# Designing a minibinder against alkaline shock protein 23

The target was alkaline shock protein 23.

Target sequence: MTINQKTPYGGIAISMEAIASVAGGAASECYGVVGLASKNSLRENINELLKKEDYIKGVYASESKKTGYEVDVYIIVAYGVKITEVVSEVQKKVKYVLEKTFQIPFNAVNVYVQDVKDTL

Starting binder: GPIRKMSPAERKKYGALLRKVLNAITRAKKDGLDTERLRRLYDEFEDAYQRGDADKAKAMVAEIRQAIKDDVGDEYAKLLFLDQ

The predicted pose of the binder on its target:
Amino acid sequence: MTINQKTPYGGIAISMEAIASVAGGAASECYGVVGLASKNSLRENINELLKKEDYIKGVYASESKKTGYEVDVYIIVAYGVKITEVVSEVQKKVKYVLEKTFQIPFNAVNVYVQDVKDTL
Amino acid sequence: GPIRKMSPAERKKYGALLRKVLNAITRAKKDGLDTERLRRLYDEFEDAYQRGDADKAKAMVAEIRQAIKDDVGDEYAKLLFLDQ
């Protein structure tokens, strides 16, 4: 899916790779987030961290039924954190950064915790 | 009897259940279902887990499993892999 946006300097096509890169970066910077995981690792024994070029495997955007867009983000969290607080902060950060970067509304950020991992 | 703290095996088991329950709630909320009670129960479960209270954690899992079936439906219980 590609989102087409007008700017004062002409049209811009917003790719899913761009959304995944920005959302993945924002999520990975949150306290308690070890990194991103693939959606396909919902099975219990898959816990591989995604490299930045693979964030498209762990971030999915779609059109909202209302207006704007929604995003699913798949993360791995650090052992011992309060998961509810980490998820809430990821939702807030990802929404803010996506809306600031792309100037389109992201009305929902759905965060899924694929694994809990020791921080080394 | 004395208060029993959570063993390493129990911490791994309940840690996995915490994330699976939260994911089921997130999916149910995305699907438009009312998850308010489940979120309150999840918060109690996470608090018990953080304290290492194995008996409370076990009780909360049982209560959450029933609340998933009652409030959102059996299909969301399959996300937990607790349908045994």
């Amino acid at each position: 899916m590609t989102i087409n946006q007008k700017t004062p300097y002409g049209g811009i096509a917003i790719s899913m790779e761009a959304i995944a890169s920005v959302a993945g970066g924002a999520a990975s910077e949150c306290y308690g987030v070890v990194g991103l995981a693939s959606k396909n690792s919902l099975r219990e024994n898959i816990n591989e961290l995604l490299k930045k070029e693979d964030y498209i495997k762990g971030v999915y955007a779609s059109e909202s039924k209302k207006t704007g867009y929604e995003v699913d983000v798949y993360i791995i969290v650090a052992y011992g954190v309060k998961i509810t607080e980490v998820v809430s902060e990821v939702q807030k950060k990802v929404k803010y950064v996506l809306e600031k970067t792309f100037q389109i509304p992201f009305n929902a950020v759905n965060v899924y915790v694929q694994d809990v991992k020791d921080t080394l | 009897g004395p208060i029993r703290k959570m063993s390493p095996a129990e911490r791994k088991k309940y840690g996995a259940l915490l994330r699976k329950v939260l994911n089921a709630i997130t999916r149910a909320k995305k699907d438009g279902l009312d998850t308010e009670r489940l979120r309150r129960l999840y918060d109690e479960f996470e608090d018990a887990y953080q304290r290492g209270d194995a008996d409370k954690a076990k009780a909360m899992v049982a209560e959450i499993r029933q609340a998933i079936k009652d409030d959102v439906g059996d299909e969301y219980a399959k996300l937990l892999f607790l349908d045994q």

All structures and binding effects described here were computed, and none was measured.

## The contacts around target Tyr79 and Thr84

Binding with tryptophan in place of binder Glu46 was predicted to be far weaker than in the starting design. From binder helix 2, the glutamate had rested against target Lys82 and Ile83 and hydrogen-bonded to Thr84 and the backbone of Ile83 and Thr84. A target helix begins there, and its exposed amides would suit a carboxylate. The mutant could not be placed reliably, probably because a bulky indole cannot accept those bonds.

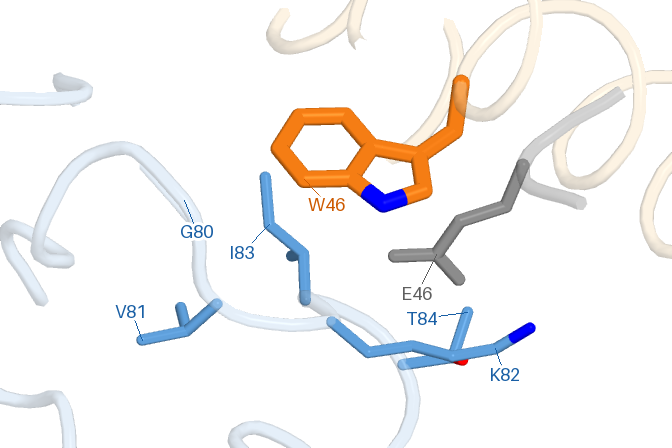
Tryptophan (orange) in place of binder Glu46 (gray), beside target residues Gly80 to Thr84 (blue). Throughout, dashed lines are the polar contacts of just the one model drawn; the text counts only contacts that most of the models share.

The binder bearing valines in place of Arg11 and Arg27, both on helix 1, was predicted to engage less tightly than the running best, still the starting design. Arg11 had lain against target Tyr79 and hydrogen-bonded to it, whereas Val11 hardly reached it. Val27 packed against target Tyr112, which the arginine had only grazed, so the loss at Tyr79 seemed the likelier cause.

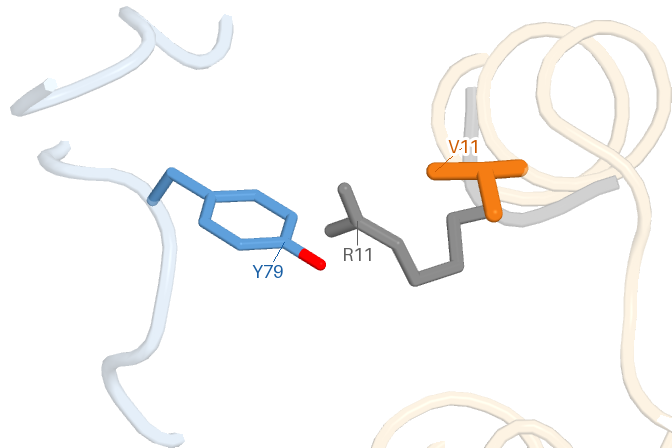
Valine in place of binder Arg11, beside target Tyr79.

With leucine in place of Arg27 and glycine in place of Arg39, the binder's engagement was expected to be severely impaired. Leu27 stayed at the fringe of target Tyr112, Gly39 gave up a marginal contact with target Thr84, and binder Arg11 lost its hydrogen bond to Tyr79. These losses hardly explained so large a drop, though glycine may also have destabilized helix 2.

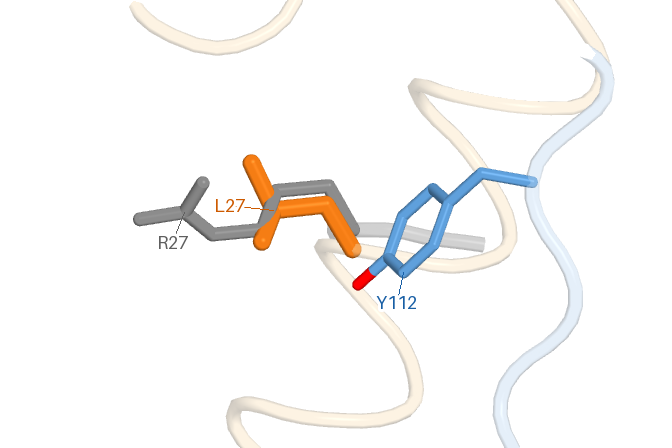
Leucine in place of binder Arg27, beside target Tyr112.

Computed binding was far weaker with phenylalanine in place of binder Tyr42 and leucine in place of Glu46. Both original residues had touched target Thr84, and the mutant had no dependable binding geometry. I suspected the missing carboxylate, but the pair did not separate the two changes.

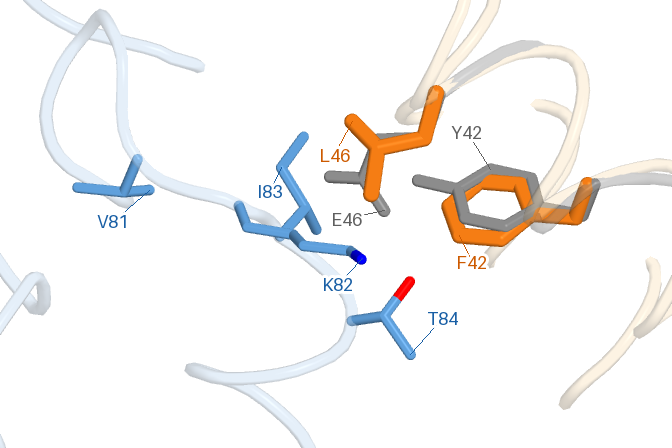
Phenylalanine and leucine in place of binder Tyr42 and Glu46, overlaid on the earlier pose near target Val81 to Thr84.

The binder with only leucine in place of Tyr42 was predicted to hold more tightly, and became the running best. Leucine packed against target Thr84 as the ring had. Elsewhere, binder Leu22 gained contact with target Thr84 and Val87, and binder Thr26 bonded to the backbone of target Val111, although binder Arg19 let go of target Gln114. The smaller side chain may have let the helices settle differently.

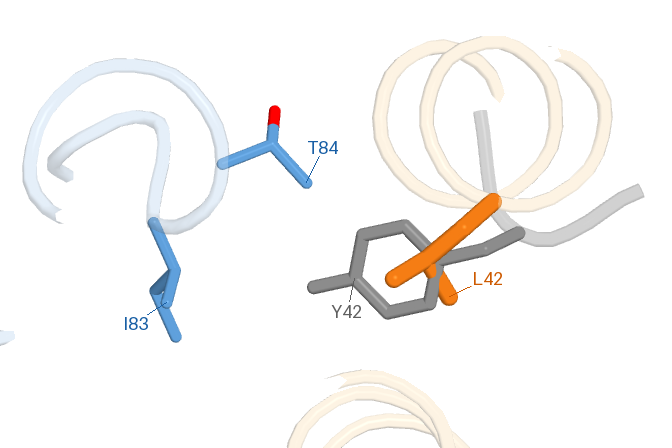
Leucine in place of binder Tyr42, beside target Ile83 and Thr84.

When this binder took on arginine in place of Glu46, its modelled engagement was badly impaired. No trustworthy complex emerged. A long cation was presumably a poor partner for the backbone of target Ile83 and Thr84, especially next to the positive Lys82.

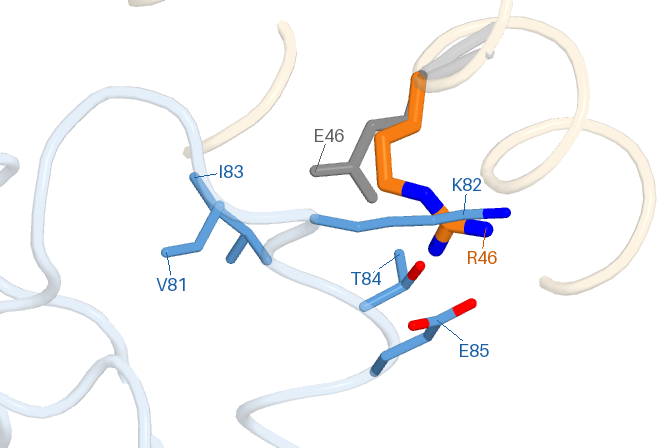
Arginine in place of binder Glu46, overlaid on the earlier pose near target Val81 to Glu85.

Predicted binding was weaker with alanine in place of binder Asp47 and asparagine in place of Gln50. Alanine gave up the salt bridge to target Lys82, and the shorter amide no longer bonded to the backbone of target Val81. Nearby on helix 2, Asp43 lost its links to target Lys82 and Thr84, and Glu46 its packing on Ile83. Either change could have loosened this polar network.

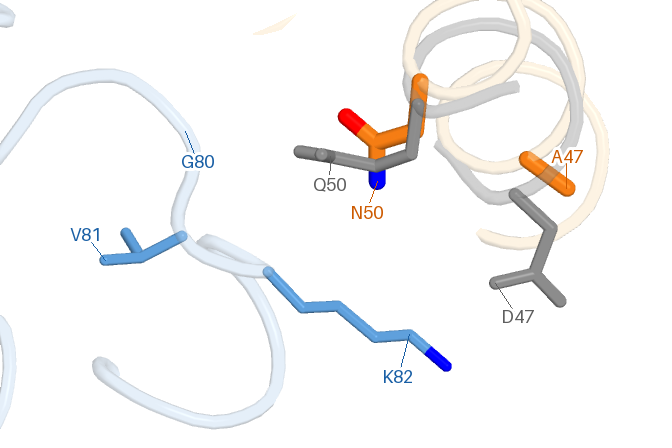
Alanine and asparagine in place of binder Asp47 and Gln50, beside target Gly80, Val81 and Lys82.

## The target's strands and the neighbouring loop

The binder bearing histidine in place of Lys30 was computed to engage less tightly than the running best. From helix 1, the lysine had formed a salt bridge with target Asp72 and leaned on Asn110. Histidine instead hydrogen-bonded to target Glu70, apparently a poor trade for a charged pair.

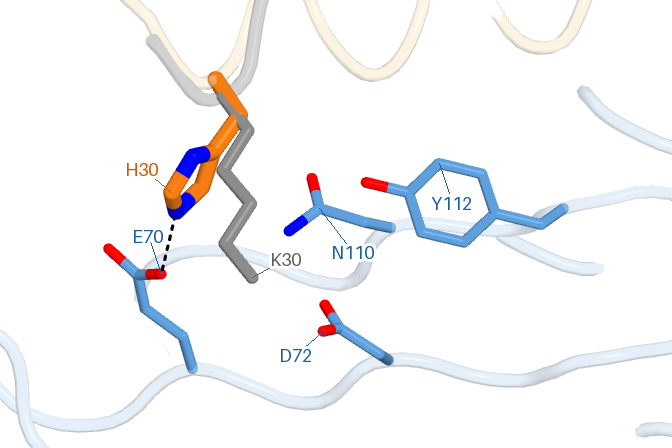
Histidine in place of binder Lys30, among target Glu70, Asp72, Asn110 and Tyr112.

With valine in place of Arg27 and leucine in place of Lys30, the binder's engagement was expected to be greatly impaired. Its position on the target became uncertain. Arg27 had only brushed target Tyr112, so losing the lysine's bridge to Asp72 was the more obvious cost, though stripping both charges from the helix may have mattered too.

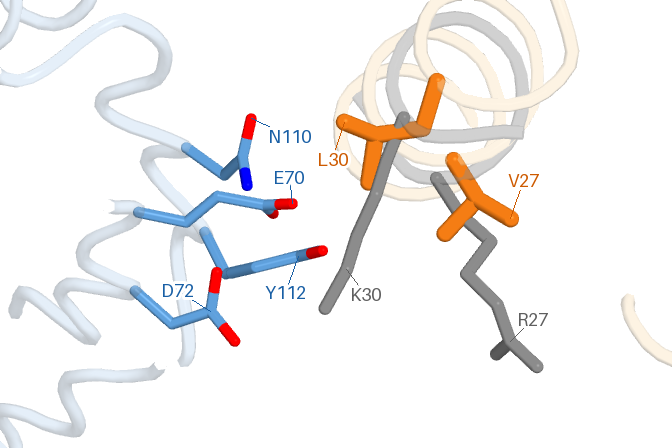
Valine and leucine in place of binder Arg27 and Lys30, near target Glu70, Asp72, Asn110 and Tyr112.

Binding with methionine in place of binder Tyr49 was predicted to be about the same, and the change was not kept. The tyrosine on helix 2 had skimmed target Tyr79, and methionine made no lasting contact. Shifts elsewhere seemed to cancel: binder Leu18 met target Ile83 and binder Arg19 regained the Gln114 backbone, while binder Leu22 left Ile83 and Thr84.

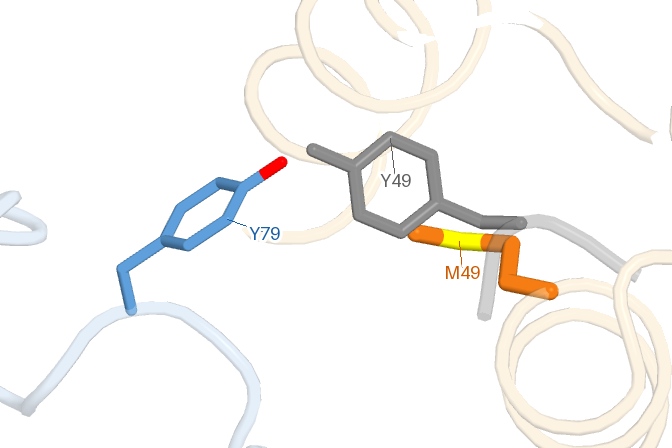
Methionine in place of binder Tyr49, beside target Tyr79.

The binder with tyrosines in place of Asn23 and Thr26 was predicted to hold far less tightly than the running best. These small helix 1 residues had packed against target Tyr112 and hydrogen-bonded to the strand backbone, Asn23 at Val113 and Thr26 at Val111. The mutant found no convincing fit, plausibly because the rings were too large for so close an approach.

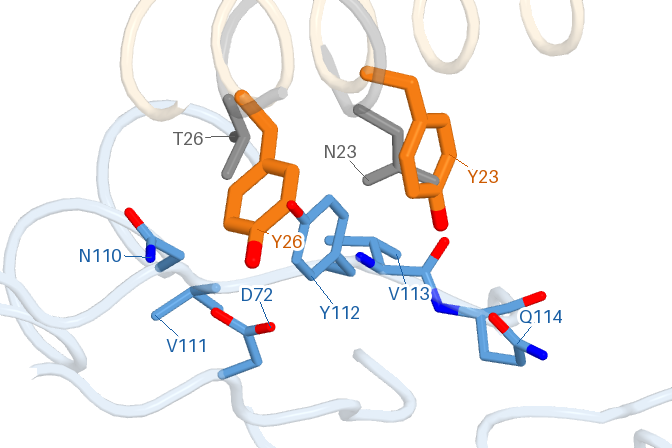
Tyrosines in place of binder Asn23 and Thr26, overlaid on the earlier pose near target Asp72 and Asn110 to Gln114.

## The backbone contacts at target Thr84 and Val111

When the binder took on asparagine in place of Thr26 and lysine in place of Glu46, its computed engagement was severely impaired. The changes altered the partners of both the Val111 backbone and the Ile83–Thr84 backbone on the target. With no reliable structure, I could not divide the blame.

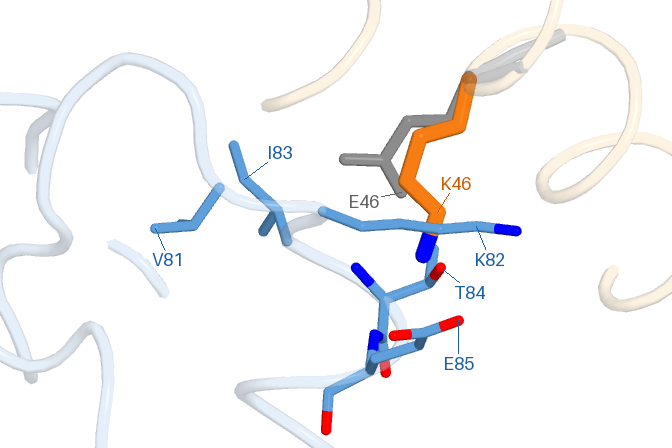
Lysine in place of binder Glu46 in the double mutant, overlaid on the earlier pose near target Val81 to Glu85.

Predicted binding with lysine in place of binder Glu46 alone was also far weaker than that of the running best. Again the complex was poorly defined. Reversing this charge was therefore enough by itself, which left the effect of Asn26 unknown.

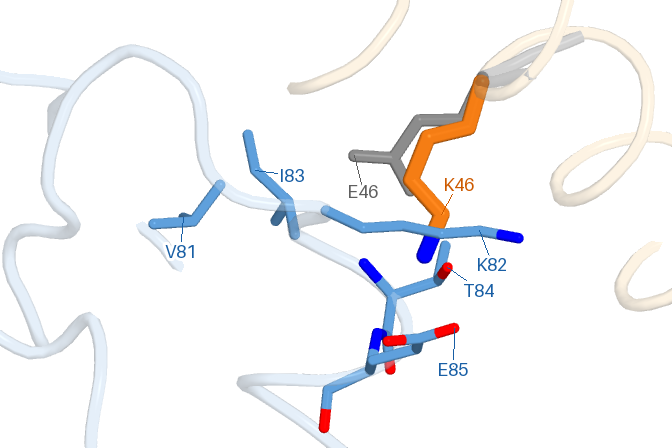
Lysine alone in place of binder Glu46, overlaid on the earlier pose near target Val81 to Glu85.

The binder bearing alanine in place of Thr26 was modelled as engaging far less tightly than the running best. Alanine still touched target Tyr112, but lost the packing on Asn110 and the bond to the Val111 backbone. Renewed contact between binder Arg19 and target Gln114 did not compensate. Threonine's hydroxyl and branched shape probably both counted.

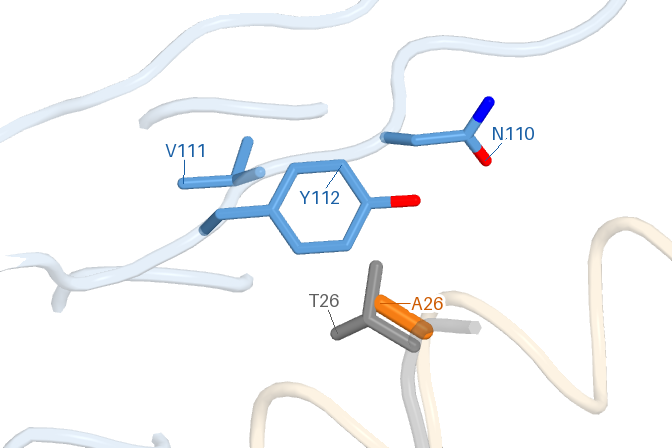
Alanine in place of binder Thr26, beside target Asn110, Val111 and Tyr112.

With aspartate in place of Glu46 and glutamate in place of Asp70, the binder's engagement was expected to be enhanced, and both changes were carried forward. Asp46 kept the glutamate's hydrogen bonds and added packing against target Thr84. Binder Leu18, Leu22 and Gln50 gained contact with target Ile83, Val113 and Lys82 respectively, while Leu22 left Ile83 and Thr84. Binder position 70, on helix 3, made no steady contact in either form. A snugger fit of the shorter acid was thus the likelier explanation, though it was never tested alone.

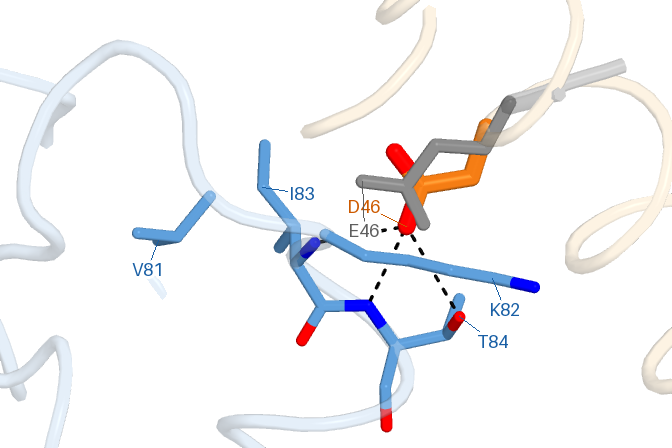
Aspartate in place of binder Glu46, beside target Val81 to Thr84.

## The hydrophobic patch at target Ile83 and Val87

Binding with glutamine in place of binder Leu22 and isoleucine in place of Asp43 was predicted to be stronger, and this mutant became the running best. Leu22 had touched target Val87 and Val113, whereas Gln22 lay against Ile83 and Val87. Ile43 traded a salt bridge to target Lys82 and a hydrogen bond to Thr84 for packing on Thr84, whose methyl group could suit it. Binder Arg19 gained a bond to the target Val113 backbone and Thr26 packed on target Val111, while Asp46 lost its packing on Ile83. Neither change could be credited alone.

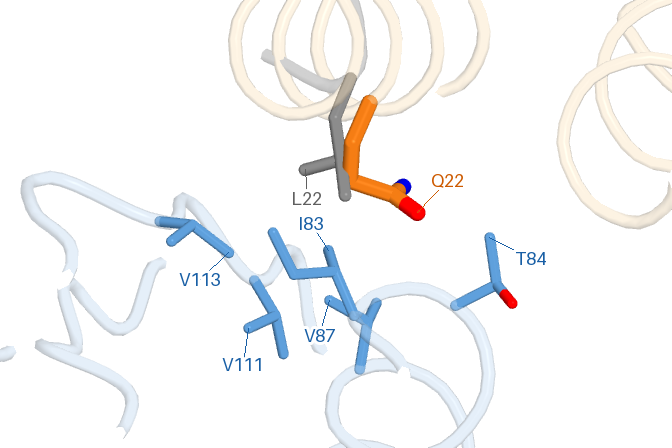
Glutamine in place of binder Leu22, among target Ile83, Thr84, Val87, Val111 and Val113.

When the binder took on tyrosine in place of Leu18 and glutamate in place of Lys30, its predicted engagement was greatly impaired. It no longer adopted a credible position. The ring may have crowded target Ile83, where leucine had rested, and the acid may have been repelled by target Asp72, the lysine's former partner.

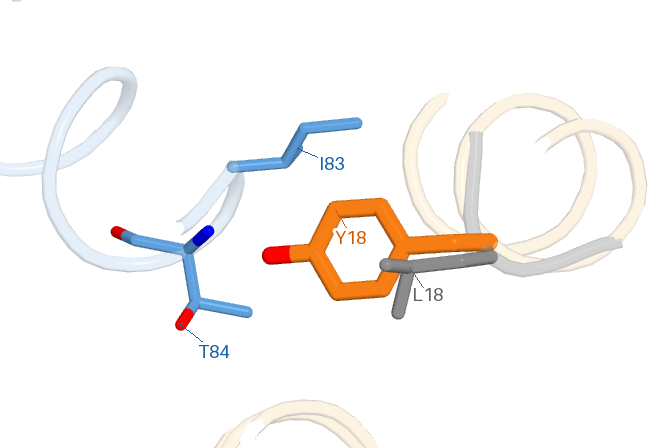
Tyrosine in place of binder Leu18, overlaid on the earlier pose near target Ile83 and Thr84.

## The interface as a whole

The best design carried Gln22, Leu42, Ile43, Asp46 and Glu70. It was predicted to bind far better than the start, with a confidently modelled interface.

Final binder: GPIRKMSPAERKKYGALLRKVQNAITRAKKDGLDTERLRRLLIEFDDAYQRGDADKAKAMVAEIRQAIKEDVGDEYAKLLFLDQ

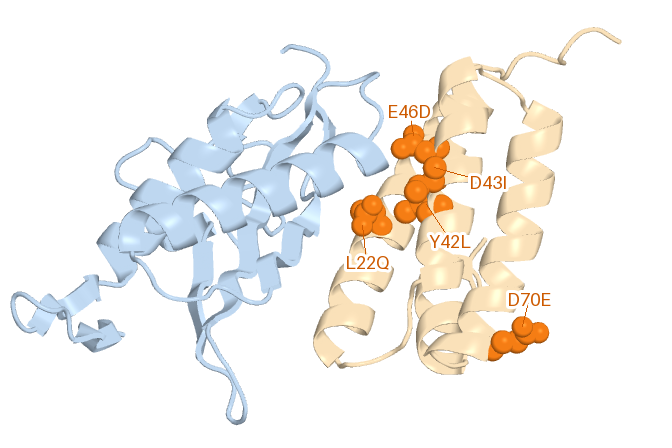
The final complex, with the target pale blue, the binder pale orange and the changed side chains as orange spheres.

Above all, the predictions favored a carboxylate at binder position 46, facing the backbone of target Ile83 and Thr84. Aspartate served in the best design, and every mutant with an aromatic, aliphatic or basic residue there fared far worse. Beside it, they preferred leucine to tyrosine at 42. Ile43 and Gln22 were favored as a pair, as was keeping Asp47 and Gln50 against target Lys82 and Val81.

Along helix 1, they favored threonine at 26 to reach the target's strand backbone and lysine at 30 to pair with target Asp72. Binder Leu18, Arg19 and Asn23 completed that face, though none was tested alone. The predictions argued against reversing the charges at the interface, trimming side chains that bond to the target's backbone, and putting large rings where the helices lie close to the target.